Side-chain changes in an antibody Fv modelled against a methyltransferase DNA-binding domain

The target was a protein annotated as the DNA-binding domain of a methylated-DNA-[protein]-cysteine S-methyltransferase.

Target sequence: MNKVLNEKLINQILSVVACIPVGKVATYGQIAQLIGRERNARLVGRVLSQAELYGKFPCHRVVNSAGRLAPAWEEQRHLLWAEGVTFKTNGCVDLKKHQWKPTDISKV

The site comprised a helix near the target's amino terminus, the loop after it, a few residues from mid-chain and the carboxy-terminal segment. The binder was an antibody Fv.

Starting sequences: VH: EVTLKESGPALVKPTQTLTLTCTFSGFPDTDPIEEMGWIRQPPGKALEWLANINGDNTKYYNPSLKNRLTISKDTSKNQVVLTMTNMDPVDTATYYCARTVILFLPVWGQGTMVTVSS VL: DIQMTQSPSSLSASVGDRVTITCLASEDLGYVPAWYQQKPGKAPKLLIYAHNQLLSGVPSRFSGSGSGTDYTLTISSLQPEDFATYYCQQSYLLLLTFGGGTKVEIK

Predicted starting complex, target first:
Amino acid sequence: MNKVLNEKLINQILSVVACIPVGKVATYGQIAQLIGRERNARLVGRVLSQAELYGKFPCHRVVNSAGRLAPAWEEQRHLLWAEGVTFKTNGCVDLKKHQWKPTDISKV
Amino acid sequence: EVTLKESGPALVKPTQTLTLTCTFSGFPDTDPIEEMGWIRQPPGKALEWLANINGDNTKYYNPSLKNRLTISKDTSKNQVVLTMTNMDPVDTATYYCARTVILFLPVWGQGTMVTVSS
Amino acid sequence: DIQMTQSPSSLSASVGDRVTITCLASEDLGYVPAWYQQKPGKAPKLLIYAHNQLLSGVPSRFSGSGSGTDYTLTISSLQPEDFATYYCQQSYLLLLTFGGGTKVEIK
């Protein structure tokens, strides 16, 4: 079972993804940073590809650093559009408007 | 400043359904409350998590109680509602609502004591 | 499900003492823990999140440490306002679990 991703990593990533609000997006790098793995954005993508094994998660709210959607996932655009997310002319999410800015727990 | 206030009956008879409402206010538009949870504490005993609800209305329940719990949210009223069916005297506790931020609970209500007895 | 074993269940200490509270998870599958302080008749108060991050306004005498399944809350020099019950908390796939609590009493 060495090919199975670390369960702790899966729990950390999916727990953060579940917290992305409706109408907001997070980048793979942002999620990696939030779990303390800043250099491992690709691990986030691998975990999200397996998310259905662990439950229903709003993986459609995760985009790359430019706001680009997953290329093989046609429904992602429609899901985001239904949540009020807007797109630039190049098809990327307008990150200035829609990128999630998590509450800073230290300041609450 | 964010404030949370629990409301509901102080006394419930066995077998009845408990309904608790959490009303929240004081949050800035830049930090809307998306996630809320319920926790209880029997007198003199430990904290027990009951349920959470996320901004997209996804719901999570304590597995030992999930058949008895329902959580819902009305963002137009700034309210989260917990119902718990088939109350028993062992369910006597202080019930808290809390704001959840990435599964931590930085803001709690004051709690409301619910007694279950004949 | 992750079980949280918190020890000791209670302790007596004097002002100025160093106090250590331990939280043991049954498996290393959880989000790293938070620590809460609760005084009688009051709601719990978050002290530490992500095992070692102090919330703003929490005194520096509080610290968290640990890894894997073993986590510790330390109060380096106990003050009168620190006599309370302390709870650790973890999560697994959005399910939250609290430890049994540690009551810190005045000696």

Binder residues carry the prefix H: or L: for the heavy or light chain, and target residues have none. Numbering is sequential along each chain. All structures and outcomes were computed, so each verdict came from a prediction and none from an experiment. Each round was compared with the parent, the best design up to that point.

Round 1 put tryptophan in place of L:Tyr49, and the variant was predicted to bind far worse. This framework tyrosine had rested against Ile105 in the target's terminal segment. The variant could not be placed reliably on the target, so a poor fit of the larger indole ring was only a possible explanation.

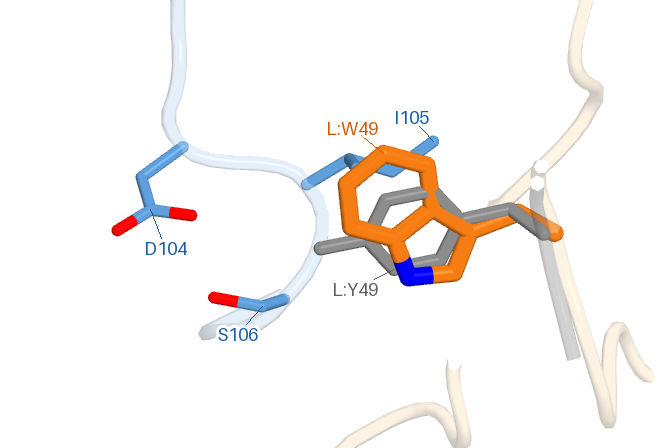
Tryptophan (orange) in place of L:Tyr49 (gray), with target residues Asp104, Ile105 and Ser106 (blue). Each close-up shows one of several predicted models, with close polar atoms joined by dashes; some don't hold up in repeat predictions, and the text doesn't count them.

In round 2, tyrosine in place of L:Leu93 was expected to reduce affinity greatly. The leucine, in CDR-L3, had touched Tyr54 while its backbone formed a hydrogen bond to Asn11. No dependable complex emerged, but a long, rigid ring might have been hard to accommodate without moving that backbone.

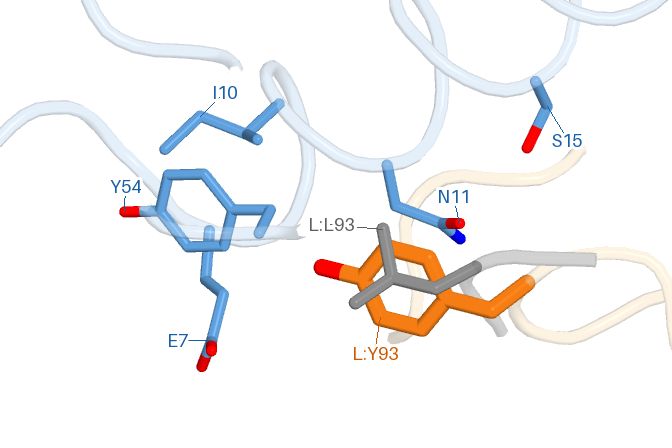
Tyrosine in place of L:Leu93, near Asn11, Ser15 and Tyr54.

Round 3 combined phenylalanine in place of H:Asn54 with phenylalanine in place of L:Tyr92, and was predicted to bind worse. The CDR-H2 asparagine had been hydrogen-bonded to the backbone of Ala18, while the CDR-L3 tyrosine had bonded to Glu7 and leaned on Asn11. A phenylalanine side chain can supply neither bond. The variant's position was uncertain, and neither change could be blamed separately.

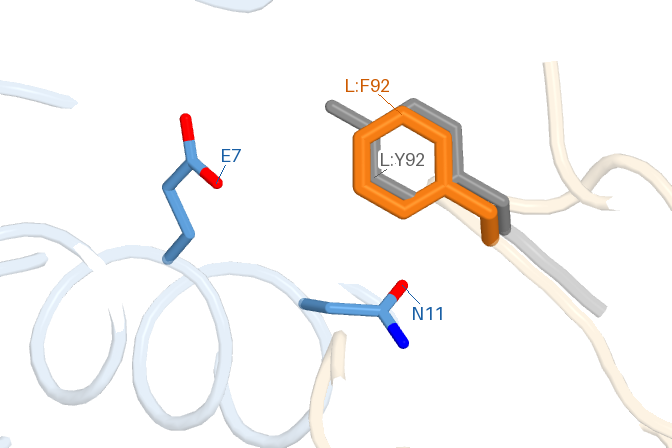
Phenylalanine in place of L:Tyr92, with Glu7 and Asn11.

With serine in place of L:Tyr49, the design of round 4 was predicted to bind far worse. Its binding mode was unresolved, but serine was probably too short and polar to cover Ile105. Together with round 1, this suggested that the position depended on shape, since both a larger and a smaller residue fared badly.

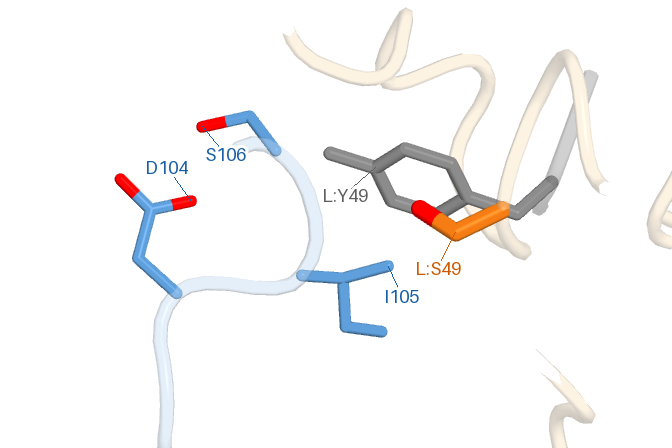
Serine in place of L:Tyr49, with Asp104, Ile105 and Ser106.

Round 5 introduced tryptophan in place of H:Arg99 and valine in place of L:Leu93, a pair expected to reduce affinity sharply. The CDR-H3 arginine had donated a hydrogen bond to Thr103, which a stiff indole might not reproduce, and valine had less reach toward Tyr54 than leucine. Without a trustworthy structure, either explanation remained open.

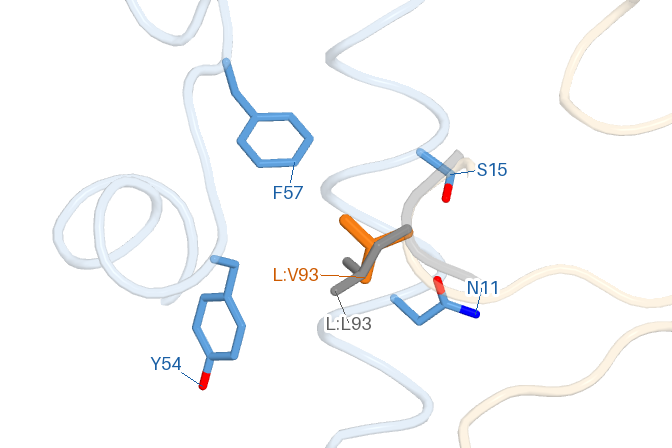
Valine in place of L:Leu93, near Asn11, Tyr54 and Phe57.

Arginine in place of H:Asp56, in round 6, gave a design predicted to bind far worse. The CDR-H2 aspartate had formed a salt bridge with Arg61. Reversing its charge presumably turned attraction into repulsion, although the model offered no firm arrangement to confirm this.

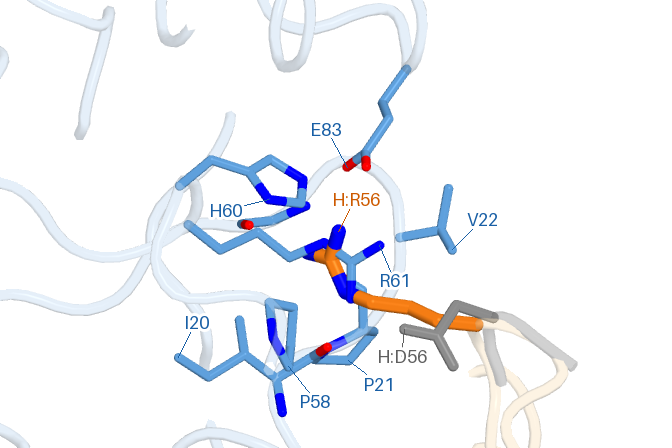
Arginine in place of H:Asp56, laid onto the parent's pose near Val22, Lys24 and Arg61.

Round 7 put asparagine in place of L:Leu94 and was expected to reduce affinity greatly. This CDR-L3 leucine had covered Ser15 and Ala18, two small side chains on the helix. The new contacts could not be established, but a polar amide, which is costly to strip of water, seemed a poor match for that surface.

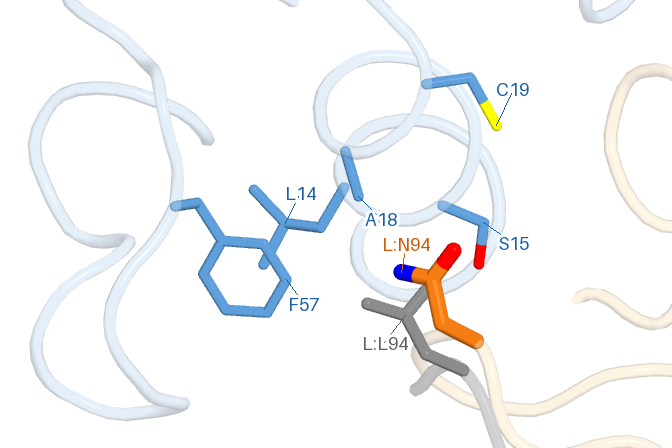
Asparagine in place of L:Leu94, with Leu14, Ser15 and Ala18.

Round 8 altered CDR-L1, with phenylalanine in place of L:Leu29 and asparagine in place of L:Tyr31, and the design was predicted to bind better. Like the leucine, the phenylalanine lay against Glu7 and bonded to Asn11 through its backbone. The asparagine only grazed Asn11, whereas the tyrosine had rested on Gln12, and L:Leu93 lost its contact with Tyr54. These contacts did not explain the gain or show which change produced it. Both were carried forward in the new parent.

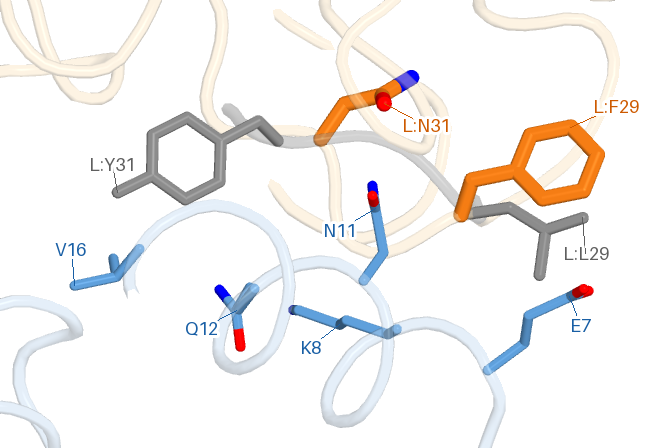
Phenylalanine in place of L:Leu29 and asparagine in place of L:Tyr31, with Glu7, Asn11 and Gln12.

In round 9, glutamine in place of H:Arg99 and histidine in place of L:Leu93 were together expected to reduce affinity severely. The arginine had both bonded to and pressed against Thr103, and the leucine's backbone had held Asn11. The shorter glutamine might have fallen short of the threonine, but the complex was too uncertain to say, and the histidine could equally have been responsible.

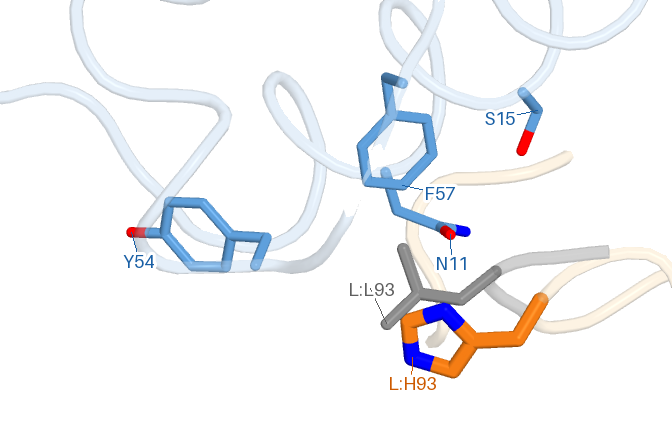
Histidine in place of L:Leu93, near Asn11, Ser15 and Tyr54.

Round 10 paired tyrosine in place of H:Glu35 with glycine in place of H:Asp56, and the variant was predicted to bind far worse. The CDR-H1 glutamate had touched Cys19, while the aspartate had met Val22 and paired with Arg61. Glycine left no side chain for the salt bridge, and tyrosine added bulk near Cys19. No convincing complex was obtained, and the two effects could not be separated.

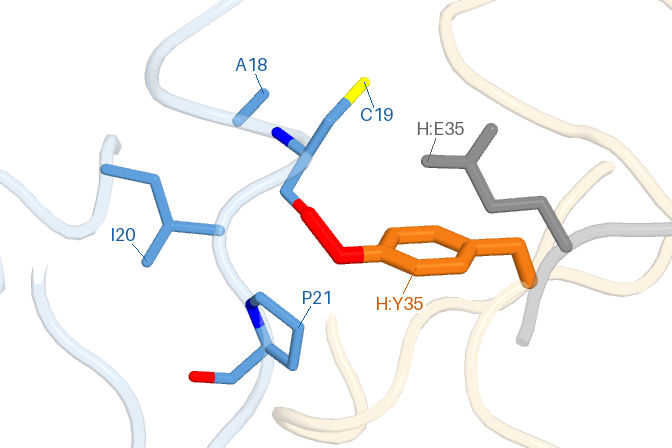
Tyrosine in place of H:Glu35, with Ala18, Cys19 and Pro21.

Isoleucine in place of H:Val101, in round 11, was expected to enhance affinity greatly. Both the old and the new CDR-H3 residue lay against Thr103 and Ile105. Isoleucine kept valine's branched shape and added one carbon, so it plausibly filled the same space more snugly without needing a new partner. This design became the parent.

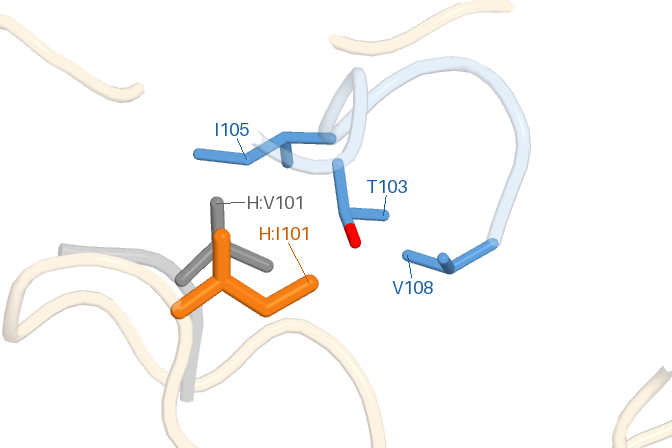
Isoleucine in place of H:Val101, with Thr103, Ile105 and Val108.

Round 12 brought methionine in place of H:Phe104 and valine in place of L:Tyr49, and was predicted to bind far worse. Both new residues still reached Ile105, but L:Leu55 lost contact with it. H:Glu35 also left Cys19, while H:Leu103 gained a contact with Ser15. The two aromatic rings apparently enclosed Ile105 better than their aliphatic replacements, although the share of each was unknown.

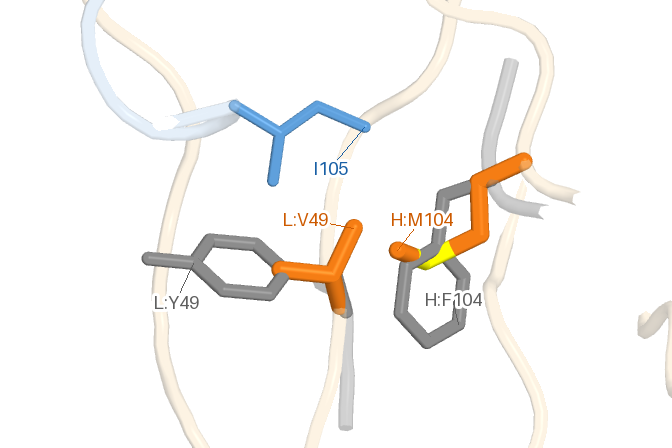
Valine in place of L:Tyr49 and methionine in place of H:Phe104, with Ile105.

For round 13, tryptophan in place of H:Gly55 accompanied tyrosine in place of L:Asn31, and the pair was expected to reduce affinity sharply. The CDR-H2 glycine had just brushed Val22, and in this parent the asparagine had formed a hydrogen bond to Asn11. Glycine permits tight turns and close approaches that tryptophan may not, but no reliable structure was available to test that reading.

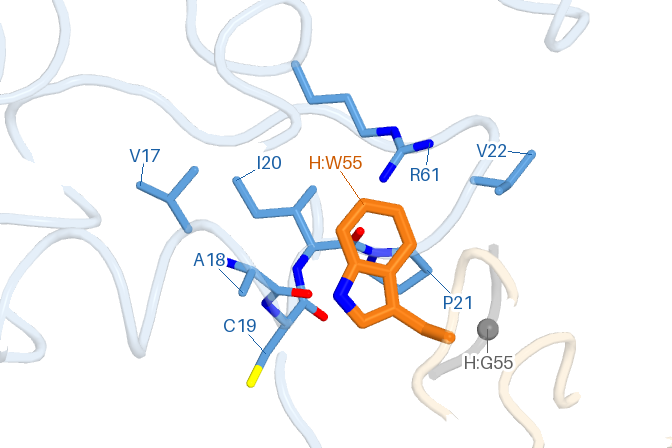
Tryptophan in place of H:Gly55, laid onto the parent's pose near Pro21, Val22 and Arg61.

Round 14 tried asparagine in place of L:Leu94 on the current parent, and the variant was predicted to bind worse. The leucine's packing against Ser15 and Ala18 gave way to glancing contacts with Leu14, Ser15, Ala18, Cys19 and Phe57. These largely nonpolar surroundings supported the inference from round 7 that an amide was ill suited here.

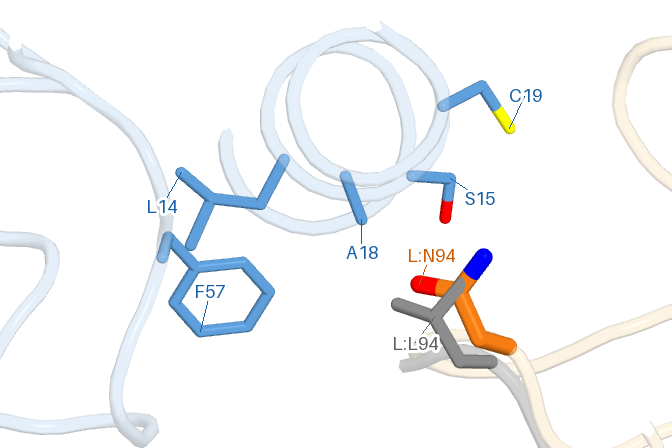
Asparagine in place of L:Leu94, among Leu14, Ser15, Ala18, Cys19 and Phe57.

In round 15, tyrosine in place of L:Asn31 was expected to enhance affinity. The hydrogen bond to Asn11 was exchanged for a ring lying across Gln12, Ser15 and Val16. That broader coverage of the helix seemed also to outweigh the loss of L:Asp28 packing against Lys8 and of a backbone hydrogen bond from L:Gly30 to Gln12. The change, which restored the starting residue, was kept. It also pointed to the tryptophan as the likely liability in round 13.

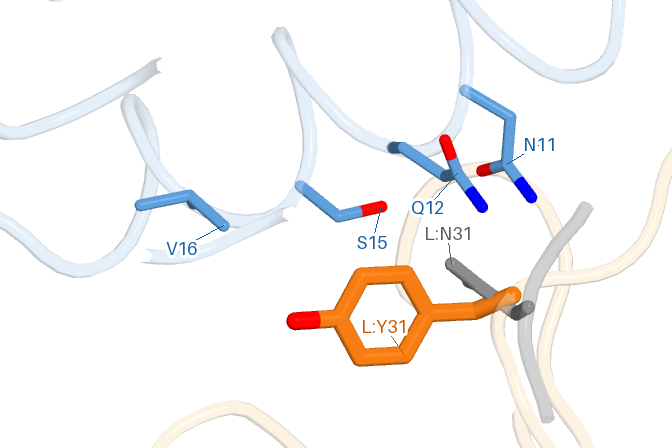
Tyrosine in place of L:Asn31, with Asn11, Gln12, Ser15 and Val16.

Round 16 put lysine in place of L:Tyr92, and the design was predicted to bind far worse. The tyrosine had bonded to Glu7 and lain against both Glu7 and Asn11, whereas the lysine scarcely reached Asn11. L:Phe29 came away from Glu7, and L:Tyr31 from Gln12 and Val16, although L:Asp28 and L:Gly30 regained their earlier contacts. A charge complementary to Glu7 was apparently no substitute for a ring with a well-placed hydroxyl.

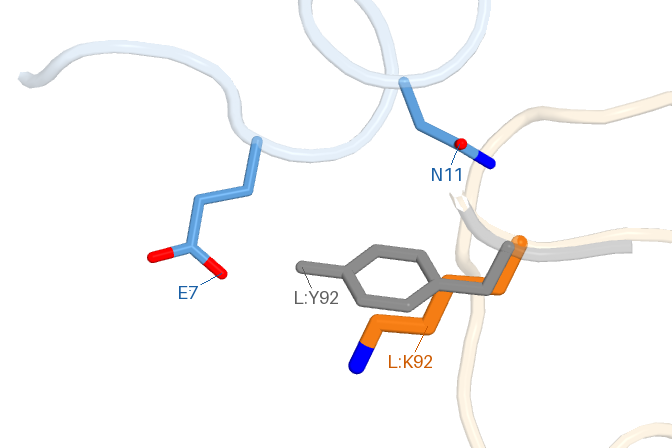
Lysine in place of L:Tyr92, with Glu7 and Asn11.

The best design overall was that of round 15, which had a confidently modelled interface and was predicted to bind far better than the start. Its only net changes were isoleucine in place of H:Val101 and phenylalanine in place of L:Leu29.

Final sequences: VH: EVTLKESGPALVKPTQTLTLTCTFSGFPDTDPIEEMGWIRQPPGKALEWLANINGDNTKYYNPSLKNRLTISKDTSKNQVVLTMTNMDPVDTATYYCARTIILFLPVWGQGTMVTVSS VL: DIQMTQSPSSLSASVGDRVTITCLASEDFGYVPAWYQQKPGKAPKLLIYAHNQLLSGVPSRFSGSGSGTDYTLTISSLQPEDFATYYCQQSYLLLLTFGGGTKVEIK

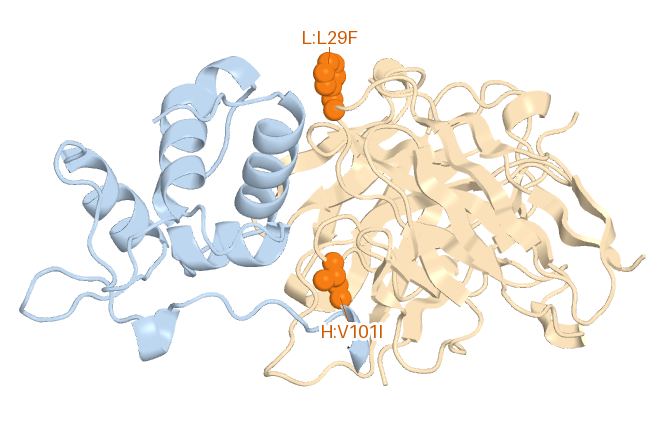
The final complex, with the target pale blue, the binder pale orange and the side chains that differ from the start as orange spheres.

At the target's terminal segment, the predictions favored a close hydrophobic fit: H:Ile101 against Thr103, and the rings of L:Tyr49 and H:Phe104 around Ile105. Along the helix they favored tyrosines at L:31 and L:92 and a nonpolar leucine at L:94, with L:Phe29 beside Glu7, though that change was never tested alone. They also favored an acid at H:56 opposite Arg61. The hydrogen bonds from H:Asn54 to Ala18 and from H:Arg99 to Thr103 persisted, but evidence for their value came only from paired changes.

The predictions disfavored a positive charge at H:56 or L:92, an amide at L:94, tryptophan or serine at L:49, tyrosine in place of L:Leu93 and, probably, bulk at H:55. The largest predicted gain came from adding a single carbon to a side chain already in contact with the target.